# A nanobody against a Clostridium HEPN domain protein

The target is a HEPN domain protein from Clostridium, and the sequence used here may be a single domain of it. The site is a mostly helical surface, where a hydrophobic patch lies among charged side chains. The binder is a nanobody of 117 residues.

Target sequence: MVKKKELQKLSDRKLEELKKLYDARFYDSVVEQSGLVVEYGLKASICKNIKKDMYPEYGRYKIHEPEKLIDLANLRNDLELEKSNNIDFFVSWSLLSKWSVNFRYRPIGSSDEKESKEYIKALDDQIGGVHPWIRKHW

Starting binder: QVQLQESGGGLVEAGGSLRLSCLGSGLIIRFNEIGWFRQAPGKEREFVASINPSGDSTNYADSVKGRFTISRDNAKNTVYLQMSSLKPEDTAVYYCAGVIDRGDEVWGQGTQVTVSS

A model of the two together, with the target as the first chain:
């Protein structure tokens, strides 16, 4: 079990790790791990929503899908509002919501610099970044 | 390469209706979400409506709620925007767009909708 505060730190730290992996040209790793920034952050938001310090690792909380995590965090209305008011965020979320744990099975060399850069931008952009938005809700 | 192409725009009187179509040259199910956006002259592009791949989740800008309906027919590879009770302020170029595999943004070329008073 992981504390809410640790999930917040893991989300922030994972984003910084992705930037280092990108600089080192490990593009498959950037894309494979990009969704963990969202997963950790939304799990912290779920802790806030259910008013618990520890993330429940059982039952309906054993999920990874960004769209399902949004619903558990009770952030659906906030998400759709941001998407309608911020086209850059709409694009960023469209990319990140397709992320899957199954990306780890993609053939080696499947990701390139362009794709990796788009995932980091979708997470970290000052205007449309999903990670700054999640931080407002955890 | 997947492309999107809009059609169905035109001139219509206030209170009238139009249906826009967004036809994909590849399978549109590959998009996580397809949205309609519009841009009036001298204004920024704004969100209108969006629909998920299965068609069971839709969202609308407040300015079009109750008047516009987004739908999709995956067998015809098409997303629709049914516009009703049109107002002069709905005048814009309408675009459909989405993101496909590996982060590629795909935008159509746009279709003009003009609502006269």
């Amino acid at each position: 079990m992981v504390k809410k505060k640790e999930l917040q730190k893991l989300s922030d730290r994972k984003l910084e790790e992705l930037k280092k992996l990108y600089d080192a040209r490990f593009y498959d790793s950037v894309v494979e791990q990009s969704g963990l920034v969202v997963e950790y952050g939304l799990k912290a938001s779920i802790c806030k929503n259910i008013k618990k310090d520890m993330y429940p690792e059982y039952g309906r909380y054993k999920i990874h899908e960004p769209e399902k995590l949004i619903d558990l965090a009770n952030l659906r209305n906030d998400l759709e509002l941001e998407k309608s008011n911020n086209i850059d965020f709409f694009v960023s979320w469209s990319l990140l919501s397709k992320w899957s744990v199954n990306f780890r099975y993609r053939p080696i060399g499947s990701s390139d610099e362009k794709e990796s850069k788009e995932y980091i931008k979708a997470l970290d952009d000052q205007i449309g970044g999903v990670h700054p938005w999640i931080r407002k809700h955890w | 390469q997947v492309q999107l192409q809009e059609s169905g725009g035109g001139l219509v009187e206030a209170g009238g209706s139009l249906r826009l179509s967004c036809l994909g040259s590849g399978l549109i199910i590959r998009f996580n979400e397809i949205g309609w956006f519009r841009q009036a002259p001298g204004k920024e592009r704004e969100f209108v409506a969006s629909i998920n791949p299965s068609g069971d989740s839709t969202n609308y800008a407040d300015s079009v709620k109750g008047r516009f309906t987004i739908s999709r027919d995956n067998a015809k590879n098409t997303v629709y925007l049914q516009m009703s009770s049109l107002k002069p302020e709905d005048t814009a170029v309408y675009y459909c767009a989405g993101v496909i595999d590996r982060g590629d943004e795909v935008w159509g070329q746009g279709t003009q909708v003009t609502v006269s008073s």

Residues are numbered sequentially along each chain, without an antibody numbering scheme. All structures and outcomes here are computed predictions that no experiment has checked.

At the start, binder framework residues F37, R45, F47 and W107 cover the patch around target I87 and F90. CDR1 meets target K83, F90, S97 and K98, CDR2 meets target E80 and F90, and CDR3 runs from target V91 to E115. Each mutant is built on and compared with the baseline, the best design up to that point.

## CDR3 and CDR1

The first mutation is G to A at position 103, in CDR3, where the glycine only grazes target L95 and E118. It is predicted to render the binder less potent at binding the target, and the starting design remains the baseline. The mutant has no reliable pose, so contacts cannot explain the loss. Alanine restricts the backbone more than glycine does, which this version of the loop may tolerate poorly.

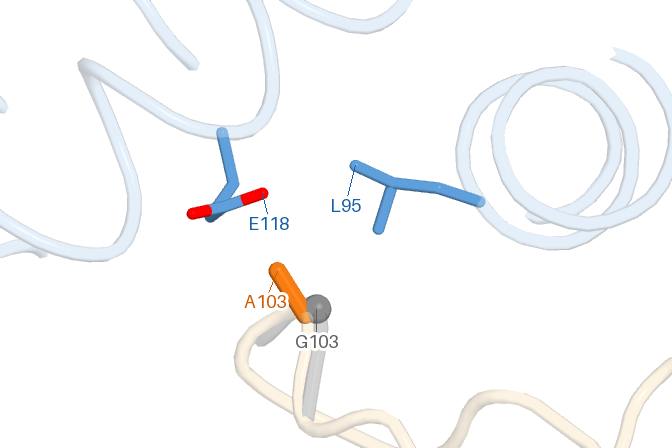
G to A at binder position 103 near target L95 and E118, with the old side chain gray, the new one orange and the target's residues blue. Each close-up shows one of several predicted models, with close polar atoms joined by dashes; the description keeps to bonds found in a majority of the models.

Next is F to Y at position 31, a CDR1 residue with no consistent target contact. In the prediction this seems to help binding greatly, and the mutant becomes the baseline. Y31 itself just brushes target K98, but its neighbors rearrange. Binder N32 and the backbone of V99 gain hydrogen bonds to target K98, and binder E33 gains one to target S94. Binder R30 loses its backbone bond to K98, while N32 loses its bond to target S97 and its packing on K98. The added hydroxyl probably acts indirectly, by changing how the loop sits.

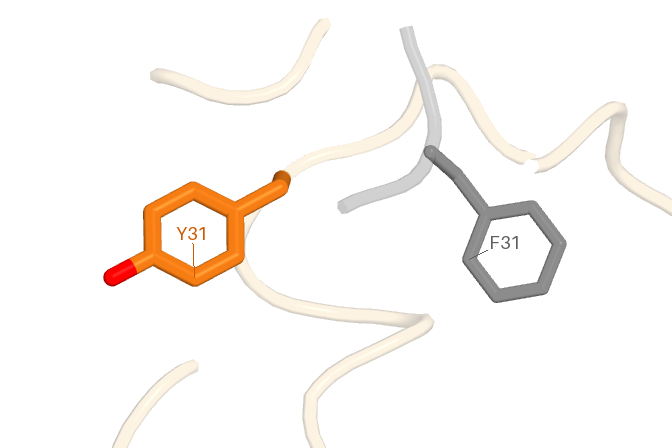
F to Y at binder position 31, with the old binder laid onto the new pose and no target residue near enough to draw.

E to T at position 33 replaces a CDR1 glutamate that forms a salt bridge with target K83, packs on F90 and hydrogen bonds to S94, while lying near the like charge of target E80. Per the model, this probably lowers affinity sharply, so the baseline keeps E33. No dependable pose emerges. Threonine is short and neutral, and the likely cost is the pairing with K83.

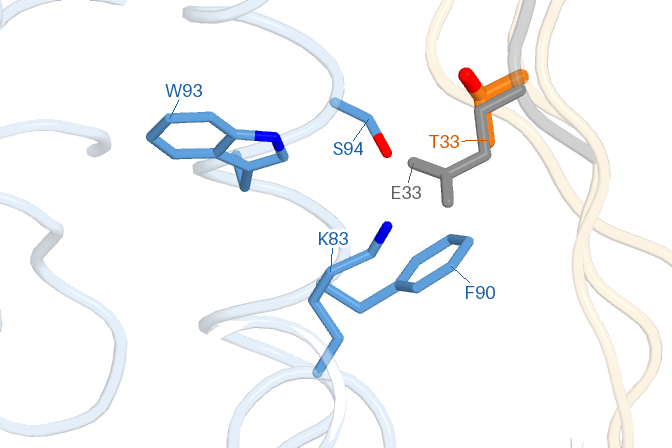
E to T at binder position 33, with target K83, F90, W93 and S94.

I to T at position 100 changes a CDR3 residue in marginal contact with target K98. The expected effect on affinity is beneficial, and T100 joins the baseline. The threonine only skims target L95 and K98. Binder D101 regains the salt bridge with K98 that it had in the starting design, while binder R102 loses its hydrogen bond to the backbone of target S110. A smaller, polar residue may suit these charged surroundings, though the contacts give no firm explanation.

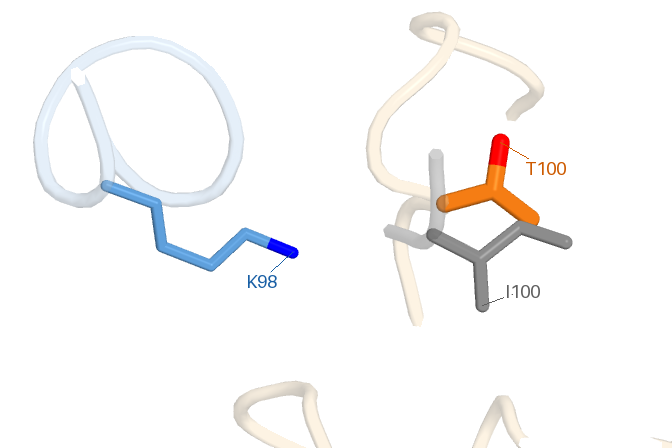
I to T at binder position 100, beside target K98.

E to D at position 33 keeps the charge but shortens the side chain that engages target K83, F90 and S94. Predicted binding drops steeply, and the baseline stands. The model cannot place this mutant with confidence. Negative charge alone appears insufficient, and glutamate's extra methylene may be needed to reach K83 while lying against F90.

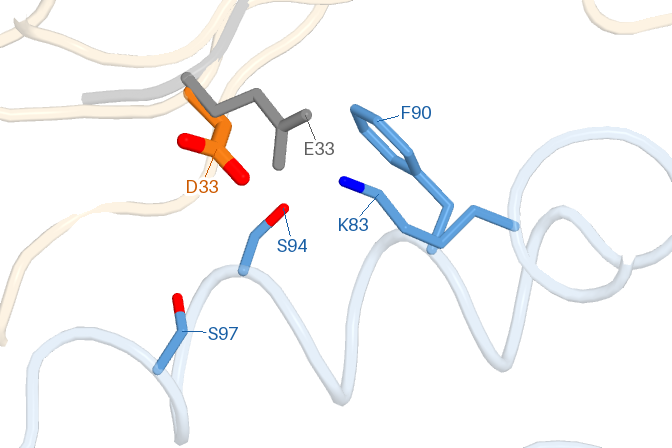
E to D at binder position 33, with target K83, F90, S94 and S97.

E to R at position 33 offers a long, positive side chain in place of the glutamate at those same contacts. In the model it renders the binder far less sticky toward the target, and it is dropped. Again the pose is uncertain. Arginine would plausibly repel target K83, so the position seems to need both length and negative charge.

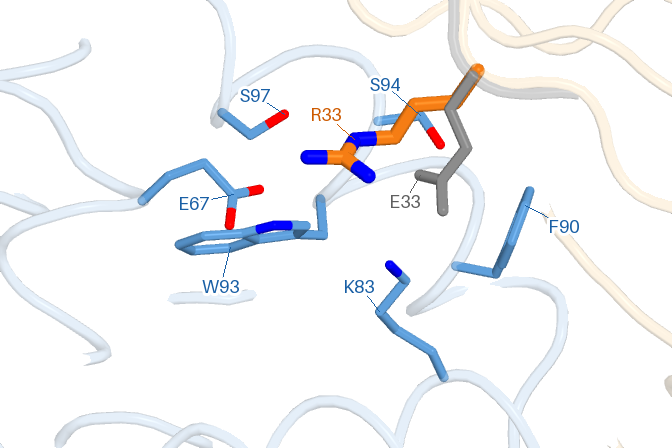
E to R at binder position 33, with the mutant laid onto the earlier design's pose among target E67, K83, F90, W93, S94 and S97.

D to R at position 101 reverses a charge in CDR3. The aspartate has a salt bridge with target K98 and a backbone hydrogen bond to target Y119. The binder is predicted to be about as potent as before, and D101 stays. R101 keeps the backbone bond and pairs with target E115 instead, close to the positive target R106. With both charges available nearby, one salt bridge may simply substitute for another.

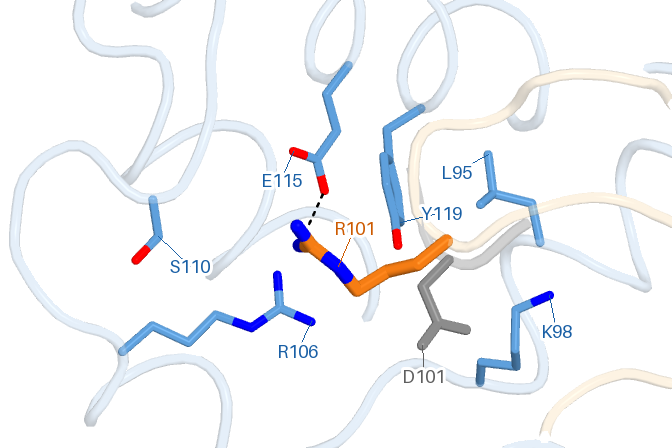
D to R at binder position 101, with target L95, K98, R106, S110, E115 and Y119.

## CDR2 beside target F90 and E80

S to T at position 50 adds a methyl group to a CDR2 serine that packs on target F90. This seems to hurt predicted binding badly, so the serine is retained. T50 still touches F90, but binder F47 no longer does. The branched side chain probably crowds the space around the target's ring and disrupts its contact with the framework.

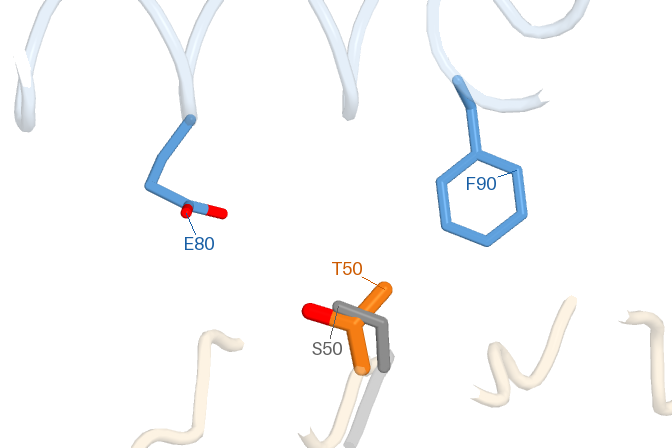
S to T at binder position 50, with target E80 and F90.

N to Q at position 59 lengthens a CDR2 amide that packs on target E80 and hydrogen bonds to it. According to the model, this probably lowers affinity, and the baseline is unchanged. Q59 keeps the packing but loses the hydrogen bond, presumably because the longer side chain puts its amide out of position.

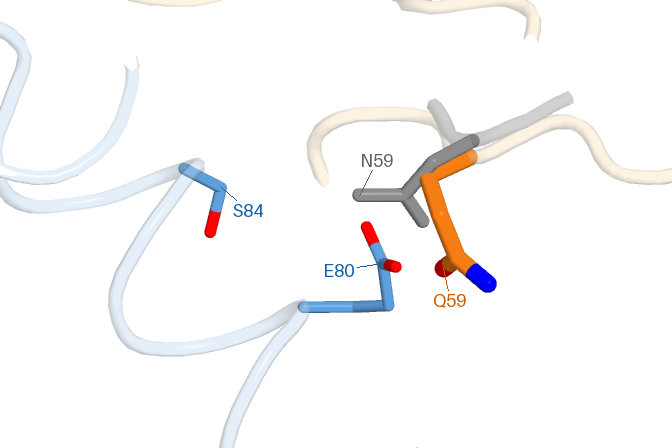
N to Q at binder position 59, with target E80 and S84.

## Around target K98

N to Y at position 32 swaps a CDR1 asparagine, hydrogen bonded to target K98, for an aromatic residue. The computed effect on affinity is strongly detrimental, and the mutation is discarded. Y32 rests against K98 without the hydrogen bond. Packing seems a poor substitute for the polar contact, and the ring may also be too bulky here.

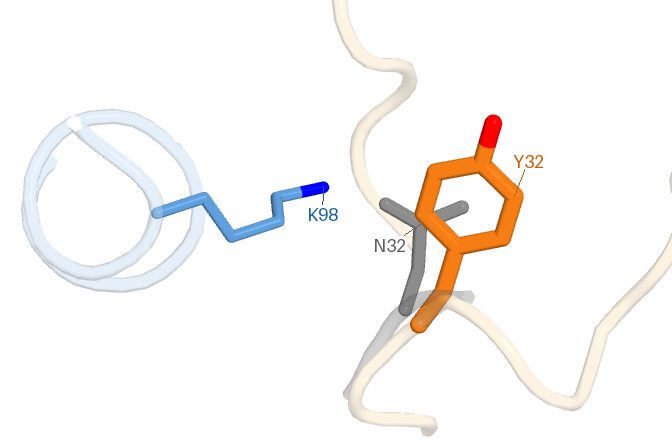
N to Y at binder position 32, beside target K98.

D to E at position 101 extends the aspartate that pairs with target K98 and bonds through its backbone to target Y119. Predicted binding stays roughly level, and the baseline keeps D101. E101 makes neither interaction and only lightly touches target L95, K98, E115 and Y119. Together with the arginine mutant, this suggests that the salt bridge at 101 contributes little overall.

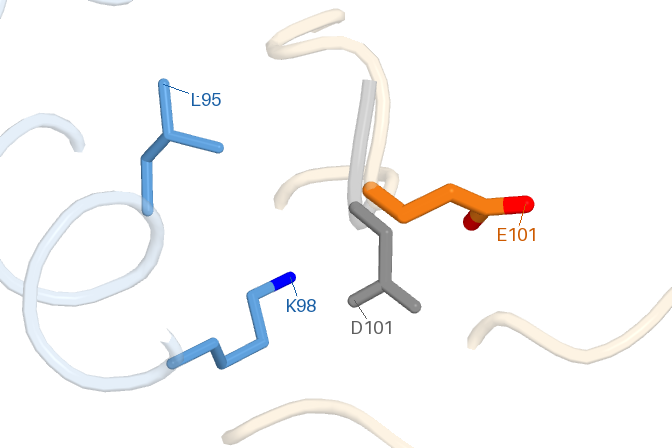
D to E at binder position 101, with target L95 and K98.

## The CDR2 rim and the end of CDR1

S to R at position 57 changes a CDR2 serine that has no stable contact with the target. The mutation is modelled to make the binder stickier toward the target, and R57 enters the baseline. It packs on target R76 despite their like charges. Arginines can stack against one another, and acidic target residues nearby, such as D71 and E80, may offset the repulsion. The gain plausibly comes from extending the interface.

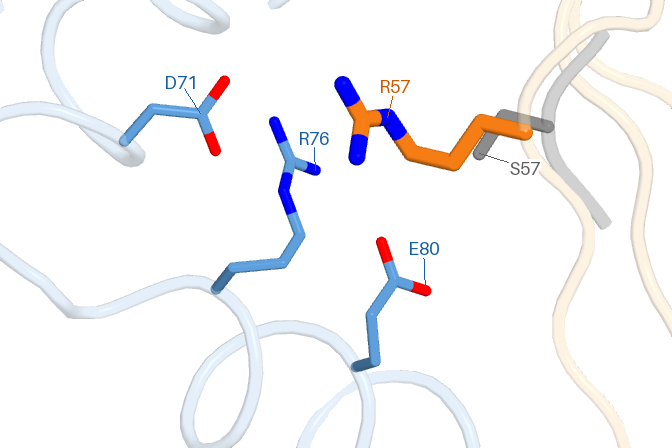
S to R at binder position 57, with target D71, R76 and E80.

The next mutant combines G to D at position 35 with R to P at position 57. G35, in CDR1, makes faint contact with target F90, and R57 lies against target R76. Together they are predicted to render the binder much less potent, and neither is kept. No trustworthy pose results. Aspartate could bring an unwelcome charge to the hydrophobic patch, and proline removes the arginine while constraining the backbone, but the two effects cannot be separated.

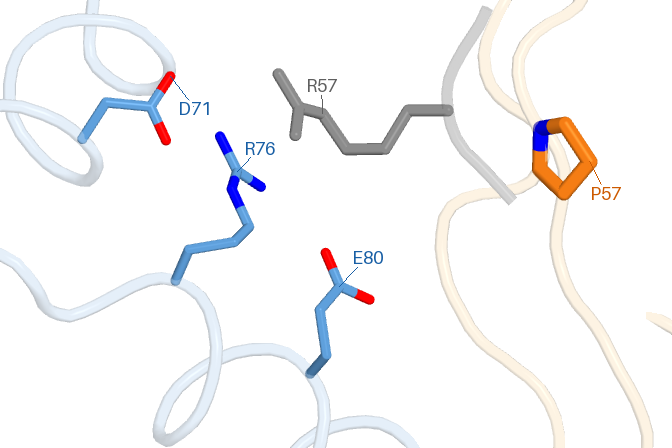
R to P at binder position 57, with the mutant laid onto the earlier design's pose near target D71, R76 and E80.

## CDR1 and CDR3 revisited

N to S at position 32 shrinks the asparagine, which in this baseline both hydrogen bonds to target K98 and packs on it. The change seems not to matter for predicted binding, so the baseline keeps N32. S32 preserves the hydrogen bond without the packing, and binder T100 gains a backbone bond to K98. Set beside the tyrosine mutant, this suggests that a small hydrogen-bonding residue is sufficient.

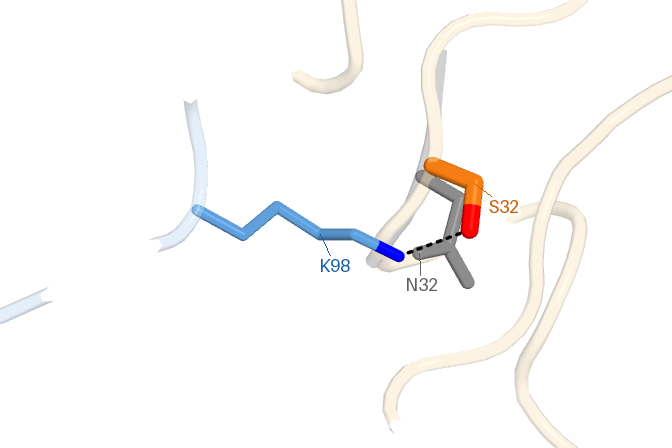
N to S at binder position 32, beside target K98.

E to T at position 33 is now tried on the baseline containing T100 and R57. The glutamate still engages target K83, F90 and S94 and sits near target E80. Per the model, the mutation probably lowers affinity, though less severely than before, and E33 stays. This time a pose is available, and T33 retains only the packing on F90. That supports the inference that glutamate's polar contacts outweigh any repulsion from E80.

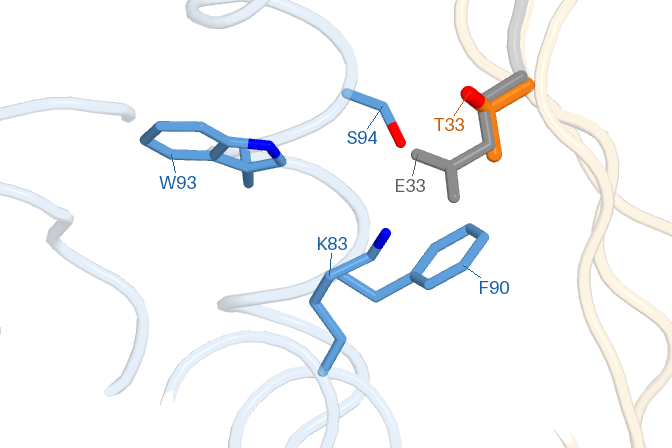
E to T at binder position 33 in the baseline containing R57, with target K83, F90, W93 and S94.

Another mutant pairs N to S at position 32 with G to A at position 103. N32 bonds to and packs on target K98, while G103 is barely in contact with target L95 and E118. The expected effect on affinity is beneficial, and both mutations are carried forward. S32 holds the hydrogen bond to K98, and A103 packs on target L95, E115 and E118. Since S32 alone was neutral on this baseline, the new methyl contacts are the likely source of the gain, although the two mutations may depend on each other. The same alanine was unfavorable in the starting design, so its value appears to depend on the surrounding sequence.

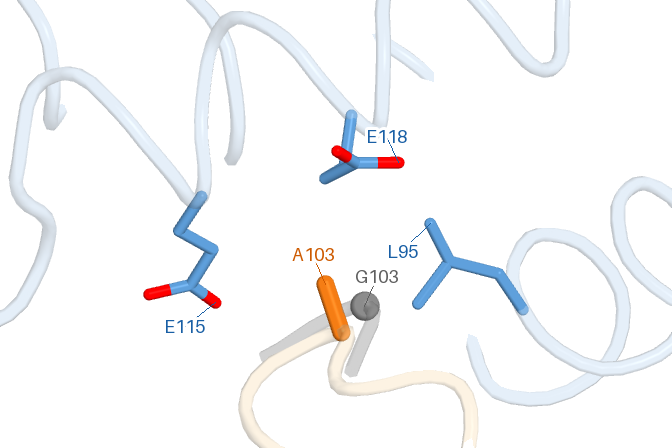
G to A at binder position 103 in the double mutant, with target L95, E115 and E118.

## The interface as a whole

That double mutant is the best design overall. It carries Y31, S32, R57, T100 and A103, has a confidently modelled interface, and is predicted to bind far better than the start. In this model, binder R57 also forms a salt bridge with target E67.

Final binder: QVQLQESGGGLVEAGGSLRLSCLGSGLIIRYSEIGWFRQAPGKEREFVASINPSGDRTNYADSVKGRFTISRDNAKNTVYLQMSSLKPEDTAVYYCAGVTDRADEVWGQGTQVTVSS

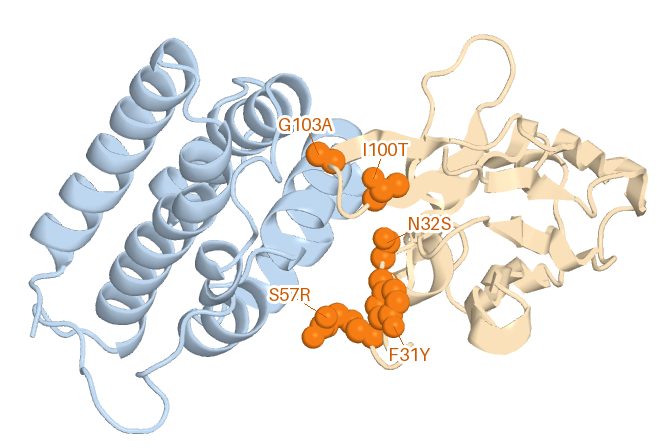
The whole final complex, with the target pale blue, the binder pale orange and the side chains that differ from the start as orange spheres.

The predictions favor a binder that covers the target's hydrophobic patch and matches the polar residues around it. Binder F37, R45, F47 and W107 pack around target I87 and F90, and V99 lies on target V91, S94 and L95. Binder R102 and D104 pair with target E115 and K114. None of these binder residues was mutated, so their importance is inferred from contacts alone.

Among the tested positions, the predictions most clearly favor glutamate at 33, facing target K83, and an unbranched serine at 50, against target F90. They also favor a small hydrogen-bonding residue at 32 for target K98, asparagine at 59 for target E80, and arginine at 57 on the rim. Tyrosine at 31 and threonine at 100 seem to help indirectly. Alanine at 103 is favored only alongside the other retained mutations, while 101 tolerates either charge.

The predictions argue against shortening, neutralizing or reversing the charge of E33, adding bulk at 32 or 50, lengthening N59, and combining aspartate at 35 with proline at 57.